Side-chain replacements in a minibinder against a hemerythrin-like protein

An arginine, charged at its tip and greasy along its stem, stood beside a largely hydrophobic helical surface on the target, a hemerythrin-like domain-containing protein from Reinekea. A 67-residue minibinder faced this site with two helices. All structures and binding outcomes below came from computational prediction and were not measured.

Target sequence: MNNPILQRLNADHKHIAKVMYCLRAQIKGFDDPDMEPNISQIMDILDFISTFPERWHHPVEDVVFRKLMEKNPPHPEQIRAVLREHEDLERITQELKTAFERVAMDIAVPIAHLYKTTTIYLSRQMLHLDAEESVLFPLVEDYLEEDDWADVEEEVDRVFGDPDDLAKQEYDHLLSSILNFDAHFSSTD

Starting binder sequence: MDDDEDDKRKKFRELKSEFYAIFDLLDSDDDDDDGDSDDDDDDDFLLEIMEVILDILFFFFFKLIER

Predicted complex (target, then binder):
């Protein structure tokens, strides 16, 4: 809440959740005979996830959560589980990319299985986001002190360097493309 | 009753609990005893429930972050 890194991580979750919603909307087309899923859009979504959440968001969270573990927080096993989830979700993202690449190449793929695995993947992603928002981020706010944040900021700078203005521009472009494409399907609820 | 915030949070916790139970059921499909998976109808039913709960999770998550 107060630290710019945590504010950025929170804003990232809002964008990631919207992208996951777009993926959900696309895969529902496999179950609806009146719709056709847009495989190119599904691939753009998975590319986004593998580029920004997995290369930027998760590693920054890992730095923050490892610092949190140094502060003797409550629920340490839940924090460790979230850290392990980053690796699991990254592996599943690559498996889905491979599967949808096969669909895009007209290679036979068990569509019902792909739908099931993608639905489970979405569920794991949303529960992961919820655990971070409802449990981990509040703990980070309660337990990290100014010196801890200075350490986190230094480590983030060391690992990622000063700017990835080019990667940020790529992020904004890809995110905007995904959200604008599905604005027609993003119904007001 | 007009405790909208408390009621929404209670429903959200209940939905998360139901989701974890269904998720565990779908993950425990390691039926190696006979290699026969005739229970496709049960998996389809559980997946259908998970899909409904997932859509509800999206709805509540977006409502929470709008504030």
């Amino acid at each position: 809440m107060n630290n710019p890194i945590l504010q950025r991580l929170n804003a990232d979750h809002k964008h990631i959740a919207k992208v996951m919603y777009c993926l959900r909307a696309q895969i529902k087309g496999f179950d609806d005979p009146d719709m056709e899923p847009n495989i190119s859009q599904i691939m753009d979504i998975l590319d986004f996830i593998s580029t920004f959440p997995e290369r930027w968001h998760h590693p920054v969270e890992d730095v923050v959560f490892r610092k949190l573990m140094e502060k003797n927080p409550p629920h340490p096993e839940q924090i460790r589980a979230v850290l392990r989830e980053h690796e699991d979700l990254e592996r599943i993202t690559q498996e889905l990319k491979t599967a949808f690449e096969r669909v895009a190449m007209d290679i036979a793929v068990p569509i019902a299985h792909l739908y099931k695995t993608t639905t489970i993947y979405l569920s794991r992603q949303m529960l992961h986001l919820d655990a971070e928002e409802s449990v981990l981020f509040p703990l980070v706010e309660d337990y990290l002190e100014e010196d801890d944040w200075a350490d986190v900021e230094e480590e983030v700078d060391r690992v990622f360097g000063d700017p990835d203005d080019l990667a940020k521009q790529e992020y904004d472009h890809l995110l905007s493309s995904i959200l604008n494409f599905d604005a027609h399907f993003s119904s007001t609820d | 009753m007009d405790d909208d915030e408390d009621d929404k949070r209670k429903k959200f916790r209940e939905l998360k609990s139901e989701f974890y139970a269904i998720f565990d059921l779908l993950d425990s499909d390691d039926d190696d005893d006979d290699g026969d998976s005739d229970d496709d109808d049960d998996d389809d039913f559980l997946l259908e429930i998970m899909e409904v709960i997932l859509d509800i999770l999206f709805f509540f998550f977006f409502k929470l972050i709008e504030r």

Every replacement was made in the binder. Each step was built on and compared with the current lead, the best design up to that point.

Step 1. D43N removed the charge from a helix 2 aspartate that formed a salt bridge with target K116. Predicted binding was essentially unchanged, and the starting design remained the current lead. Asparagine only grazed K116, suggesting that this ion pair contributed little.

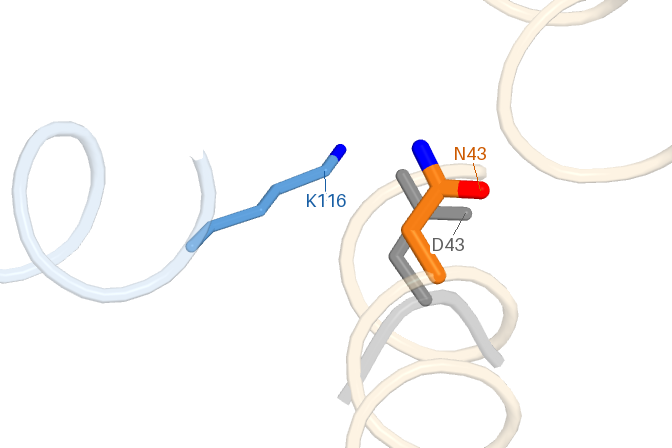
D43N beside target K116, with the old side chain in gray, the new one in orange and target residues in blue. The close-ups each come from a single predicted structure, whose polar contacts are dashed; only those that persist from model to model count as bonds in the text.

Step 2. F12L/E14I altered helix 1, where F12 brushed target D130 and E14 had no lasting target contact. Predicted affinity was much higher, and both replacements were carried forward. L12 lightly touched target L127 and D130, while I14 stayed out of contact. Binder R9 took over from binder K16 in the salt bridge to D130, and binder M50 reached target T119. The effect may have been indirect, through the seating of the helices, and could not be assigned to either replacement.

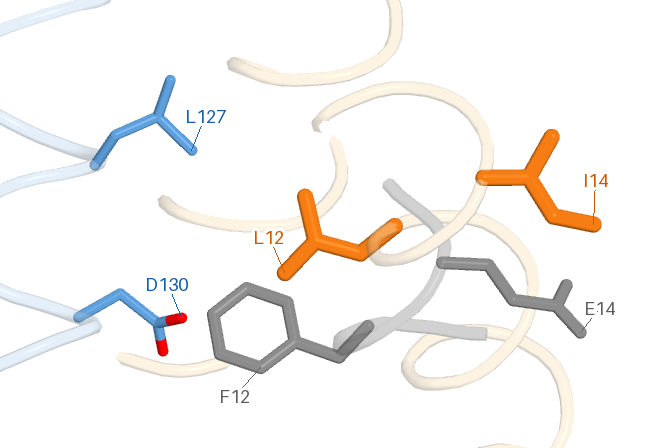
F12L/E14I with target L127 and D130, the old binder overlaid on the new pose.

Step 3. F19N/F62V replaced two aromatic rings: F19 in helix 1 lay against target S123, R124 and L127, and F62 in helix 2 against target K18, Y21 and F185. The variant ranked lower and was dropped. N19 made no steady contact, V62 kept only Y21, and binder Y20 lost L127. Reduced hydrophobic coverage was the likely cost.

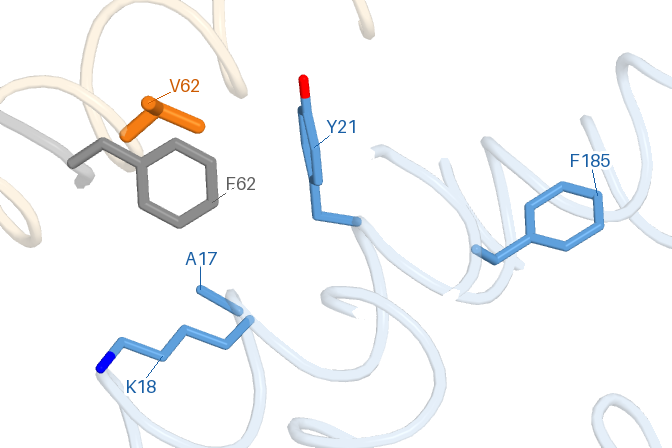
F62V with target A17, K18, Y21 and F185.

Step 4. F19N/L26F again replaced the ring covering target S123, R124 and L127, and enlarged L26, a helix 1 residue with no regular target contact. By the model, this design was less likely to bind. F26 reached target K116 and I120, but N19 scarcely met L127 and binder Y20 again lost it. The added packing apparently did not compensate for a small polar residue at position 19.

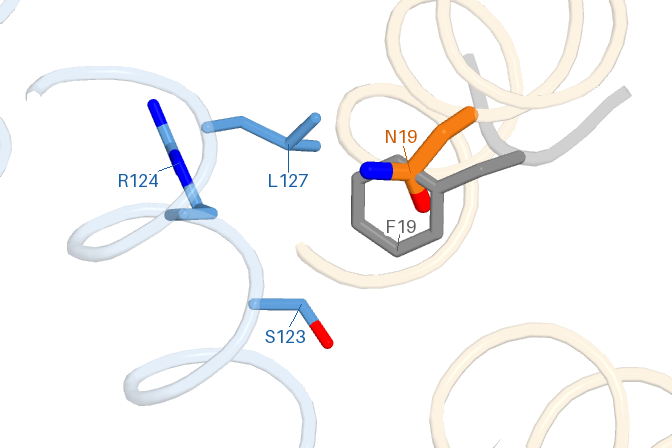
F19N with target S123, R124 and L127.

Step 5. F58L changed a helix 2 ring nestled among target M20, Y21, R24 and M126. Predicted binding was reduced. Leucine retained only Y21 and M126, and on the other helix binder F19 lost target S123 and R124. Hydrophobicity alone seemed insufficient here, with the broad ring probably needed to fill the site.

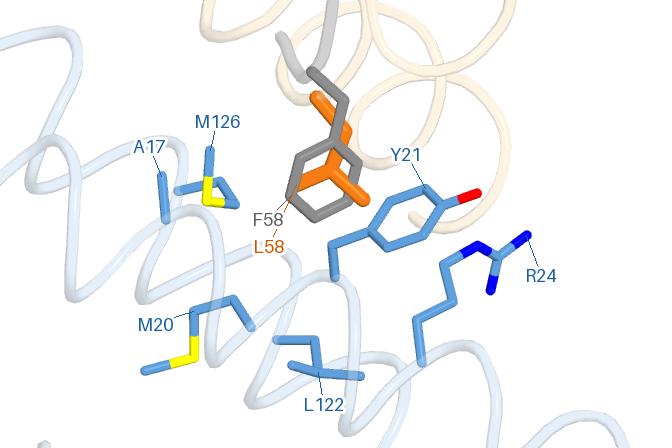
F58L with target A17, M20, Y21, R24, L122 and M126.

Step 6. L26F/L57V combined a larger residue at the non-contacting position 26 with a smaller one in helix 2, where L57 touched target M126, L127 and D130. This design ranked higher and became the current lead. F26 made no persistent target contact, V57 kept only M126, and binder F62 lost target K18. The contacts did not explain the gain, and neither replacement was tested alone.

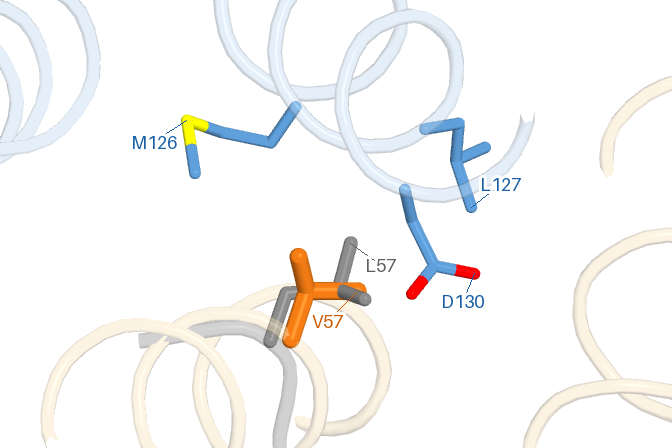
L57V with target M126, L127 and D130.

Step 7. F19V/D43N shrank the ring on target S123, R124 and L127 and neutralized the aspartate paired with target K116. Predicted affinity was lower. V19 made only a glancing contact with L127, while N43 hydrogen-bonded to K116. Because D43N alone had been neutral in the starting design, the missing ring was the likelier cause, suggesting that size mattered at position 19.

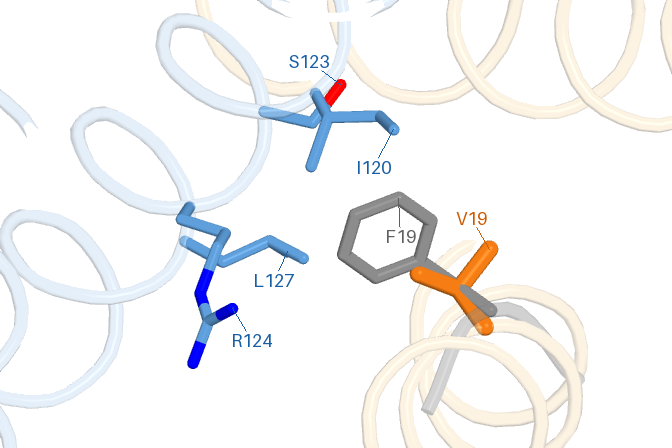
F19V with target I120, S123, R124 and L127.

Step 8. M50I/F62I changed two helix 2 residues, M50 against target T119, I120 and S123, and F62 against target Y21 and F185. The model found the variant about as likely to bind, and the current lead was retained. I50 preserved all three contacts, whereas I62 had none that lasted. Isoleucine appeared to be an adequate substitute at position 50, and the ring at 62 appeared dispensable.

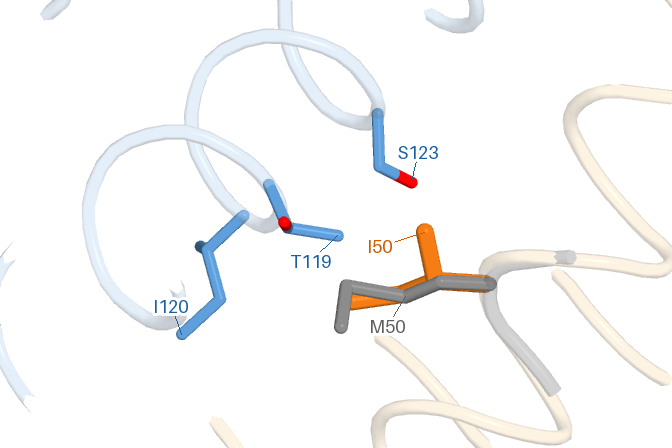
M50I with target T119, I120 and S123.

Step 9. K16F put an aromatic ring in place of a helix 1 lysine that rested on target L127. Predicted binding was sharply reduced. F16 still touched L127, but the binder shifted, and its F19 lost target S123, R124 and L127. A rigid ring may have competed with F19 for a surface that the flexible lysine could share.

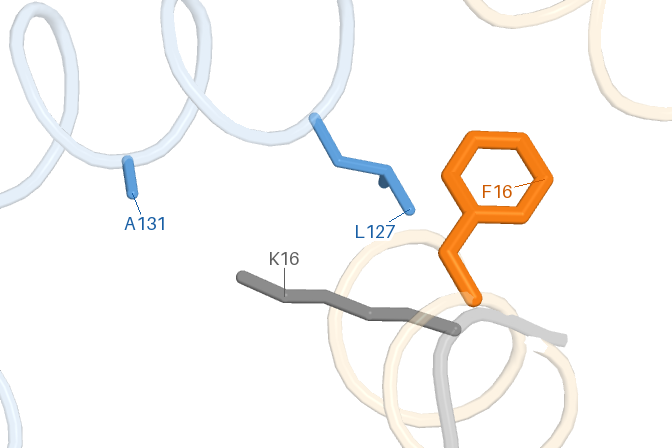
K16F with target L127 and A131.

Step 10. R9K/M50Y replaced the arginine bridging to target D130 and the methionine lying on target T119, I120 and S123. The design ranked far lower. K9 lost the salt bridge, which passed to binder K16, while Y50 touched I120 and made a backbone hydrogen bond with S123. The pose moved, pulling binder F19 from S123 and target R124. The bulk of tyrosine, the shorter reach of lysine, or both could have been responsible.

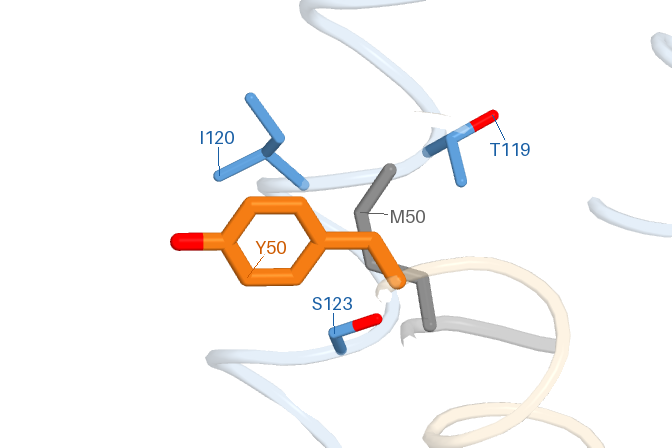
M50Y with target T119, I120 and S123.

Step 11. E51D/L64I made two conservative changes in helix 2. E51 held target R24 through a salt bridge and a backbone hydrogen bond, and L64 skimmed target N10, K14 and E133. The variant was far less likely to bind, by the model, and no reliable pose emerged. Aspartate may have been too short to engage R24, although the branched isoleucine could also have disturbed the helix.

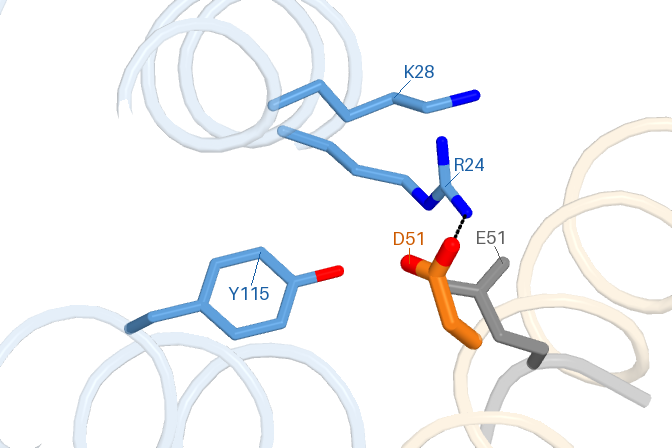
E51D with target R24, K28 and Y115.

Step 12. M50I/F61W revisited the methionine on target T119, I120 and S123 and enlarged F61, a helix 2 ring touching target A17, M126, L129, D130 and E133. Predicted affinity was much lower. W61 gained target H13 but lost D130, I50 only brushed its three partners, and the bridge from binder R9 to D130 disappeared. Since M50I had been tolerated in step 8, an oversized tryptophan was the more plausible cause.

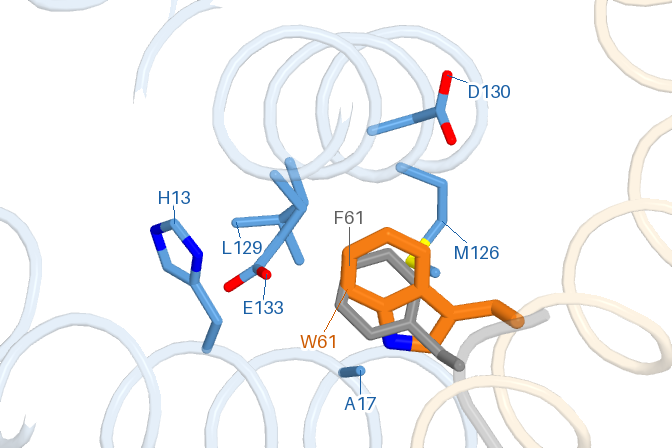
F61W with target H13, A17, M126, L129, D130 and E133.

Step 13. M50H/F58V placed a polar ring where methionine met target T119, I120 and S123, and a small side chain where phenylalanine met target M20, Y21, R24 and M126. Predicted binding fell steeply, and the model could not place the binder with confidence. Weakening two hydrophobic contacts at once probably left helix 2 poorly anchored.

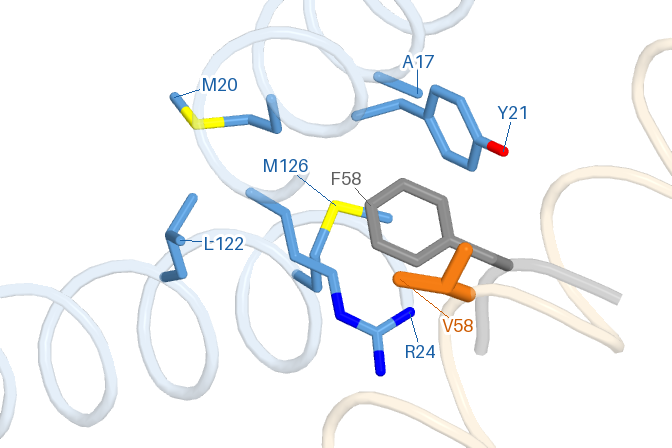
F58V with target A17, M20, Y21, R24, L122 and M126.

Step 14. K16F/F61A replaced the lysine on target L127 and removed the ring lying among target A17, M126, L129, D130 and E133. The result ranked far below the current lead. In a shifted pose, F16 touched target R124 and L127, binder F19 lost its three partners, and A61 barely reached M126. K16F alone had caused a large predicted loss, so the cost of the alanine remained uncertain.

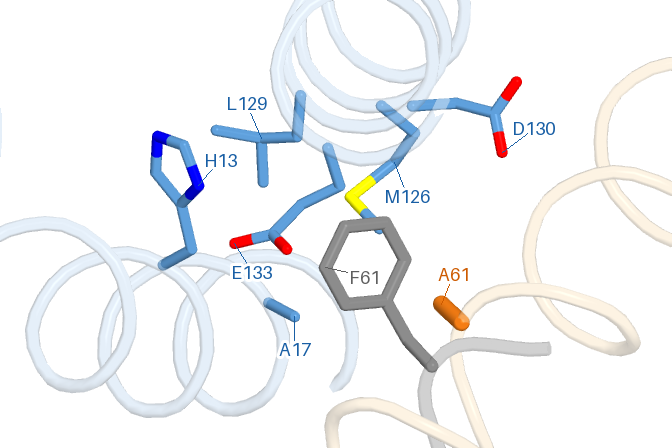
F61A with target H13, A17, M126, L129, D130 and E133.

Step 15. L47F enlarged a helix 2 leucine whose only partner in the current lead was target Y115. Predicted binding was improved, and the replacement was kept. F47 spread across target Y115, K116 and T119, and binder V57 gained target D130. The ring probably covered the tyrosine and the nonpolar stem of the lysine better than leucine had.

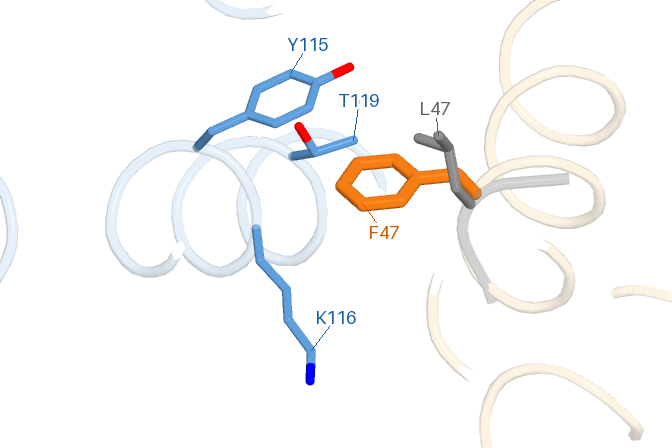
L47F with target Y115, K116 and T119.

Step 16. Y20R/F58L replaced a helix 1 tyrosine on target L127 and the ring among target M20, Y21, R24 and M126. By the model, binding became much less likely. R20 kept L127 and hydrogen-bonded to its backbone, and L58 retained all four partners. However, the pose shifted, binder R9 lost target D130 and binder F19 lost target R124. As in step 5, leucine may have seated the binder differently, with the share due to Y20R unresolved.

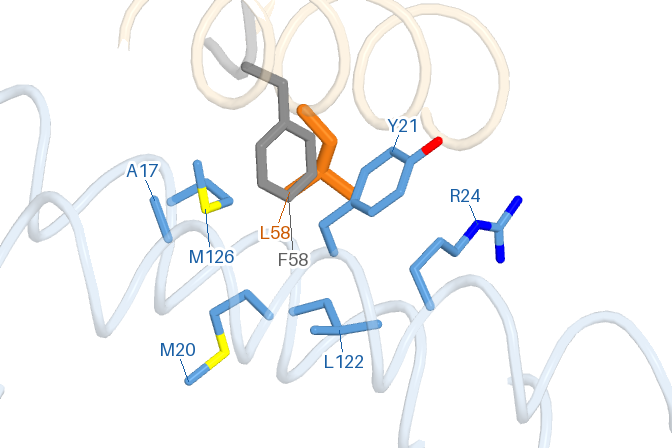
F58L with target A17, M20, Y21, R24, L122 and M126.

Step 17. F19N/F58L removed a ring from each helix, one covering target S123, R124 and L127 and the other target M20, Y21, R24 and M126. Predicted affinity dropped markedly, and no dependable pose was found. Both helices had presumably lost an anchor, consistent with the earlier results at these positions.

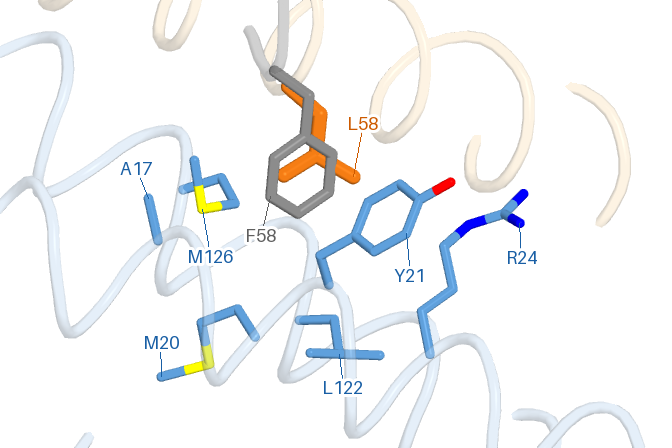
F58L with target A17, M20, Y21, R24, L122 and M126.

Step 18. D6R/K16F reversed the charge of a helix 1 residue with no stable target contact and again replaced the lysine on target L127. The variant ranked lower. R6 remained out of contact, and F16 touched target L127 and D130. The binder shifted once more, with its R13 replacing its R9 at D130 and its F19 losing target R124. A ring at position 16 again appeared to unsettle helix 1.

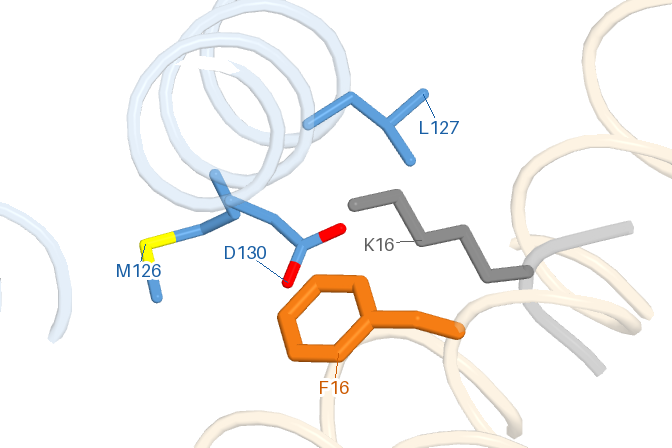
K16F with target M126, L127 and D130, the old binder overlaid on the new pose.

The best design was that of step 15, carrying F12L/E14I/L26F/L47F/L57V. It ranked far higher than the starting design, and its interface was predicted with confidence.

Final binder sequence: MDDDEDDKRKKLRILKSEFYAIFDLFDSDDDDDDGDSDDDDDDDFLFEIMEVILDIVFFFFFKLIER

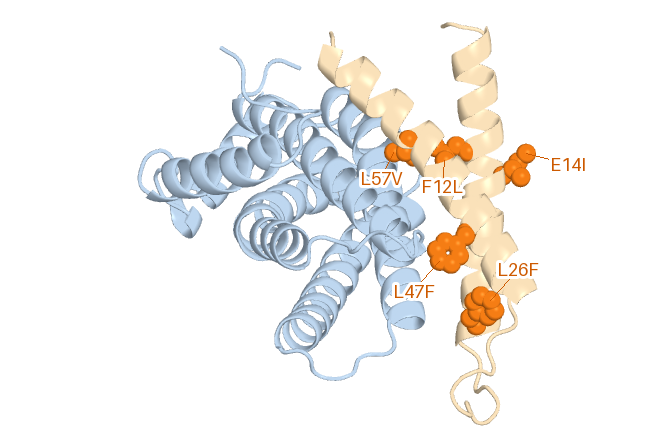
The final complex, with the target in pale blue, the binder in pale orange and side chains that differ from the start as orange spheres.

Overall, the predictions favored a hydrophobic face with phenylalanine at four binder positions: 58 against target M20, Y21, R24 and M126; 47 against target Y115, K116 and T119; 19 against target S123, R124 and L127; and 61 against target A17, M126 and L129. Single replacements supported the first two, while the others rested on paired changes. Binder position 50 suited methionine or, in one pairing, isoleucine, and the ring at 62 seemed optional. The indirect or unexplained gains from F12L/E14I and L26F/L57V supported keeping each as a pair.

Among the binder's charged residues, the predictions favored flexible K16 on target L127 and, less certainly, the long side chains of E51 at target R24 and R9 at target D130. The salt bridge to target K116 seemed to matter little. They disfavored smaller residues at binder positions 19 and 58, phenylalanine at 16 and, in the combinations tried, tyrosine or histidine at 50 and tryptophan or alanine at 61.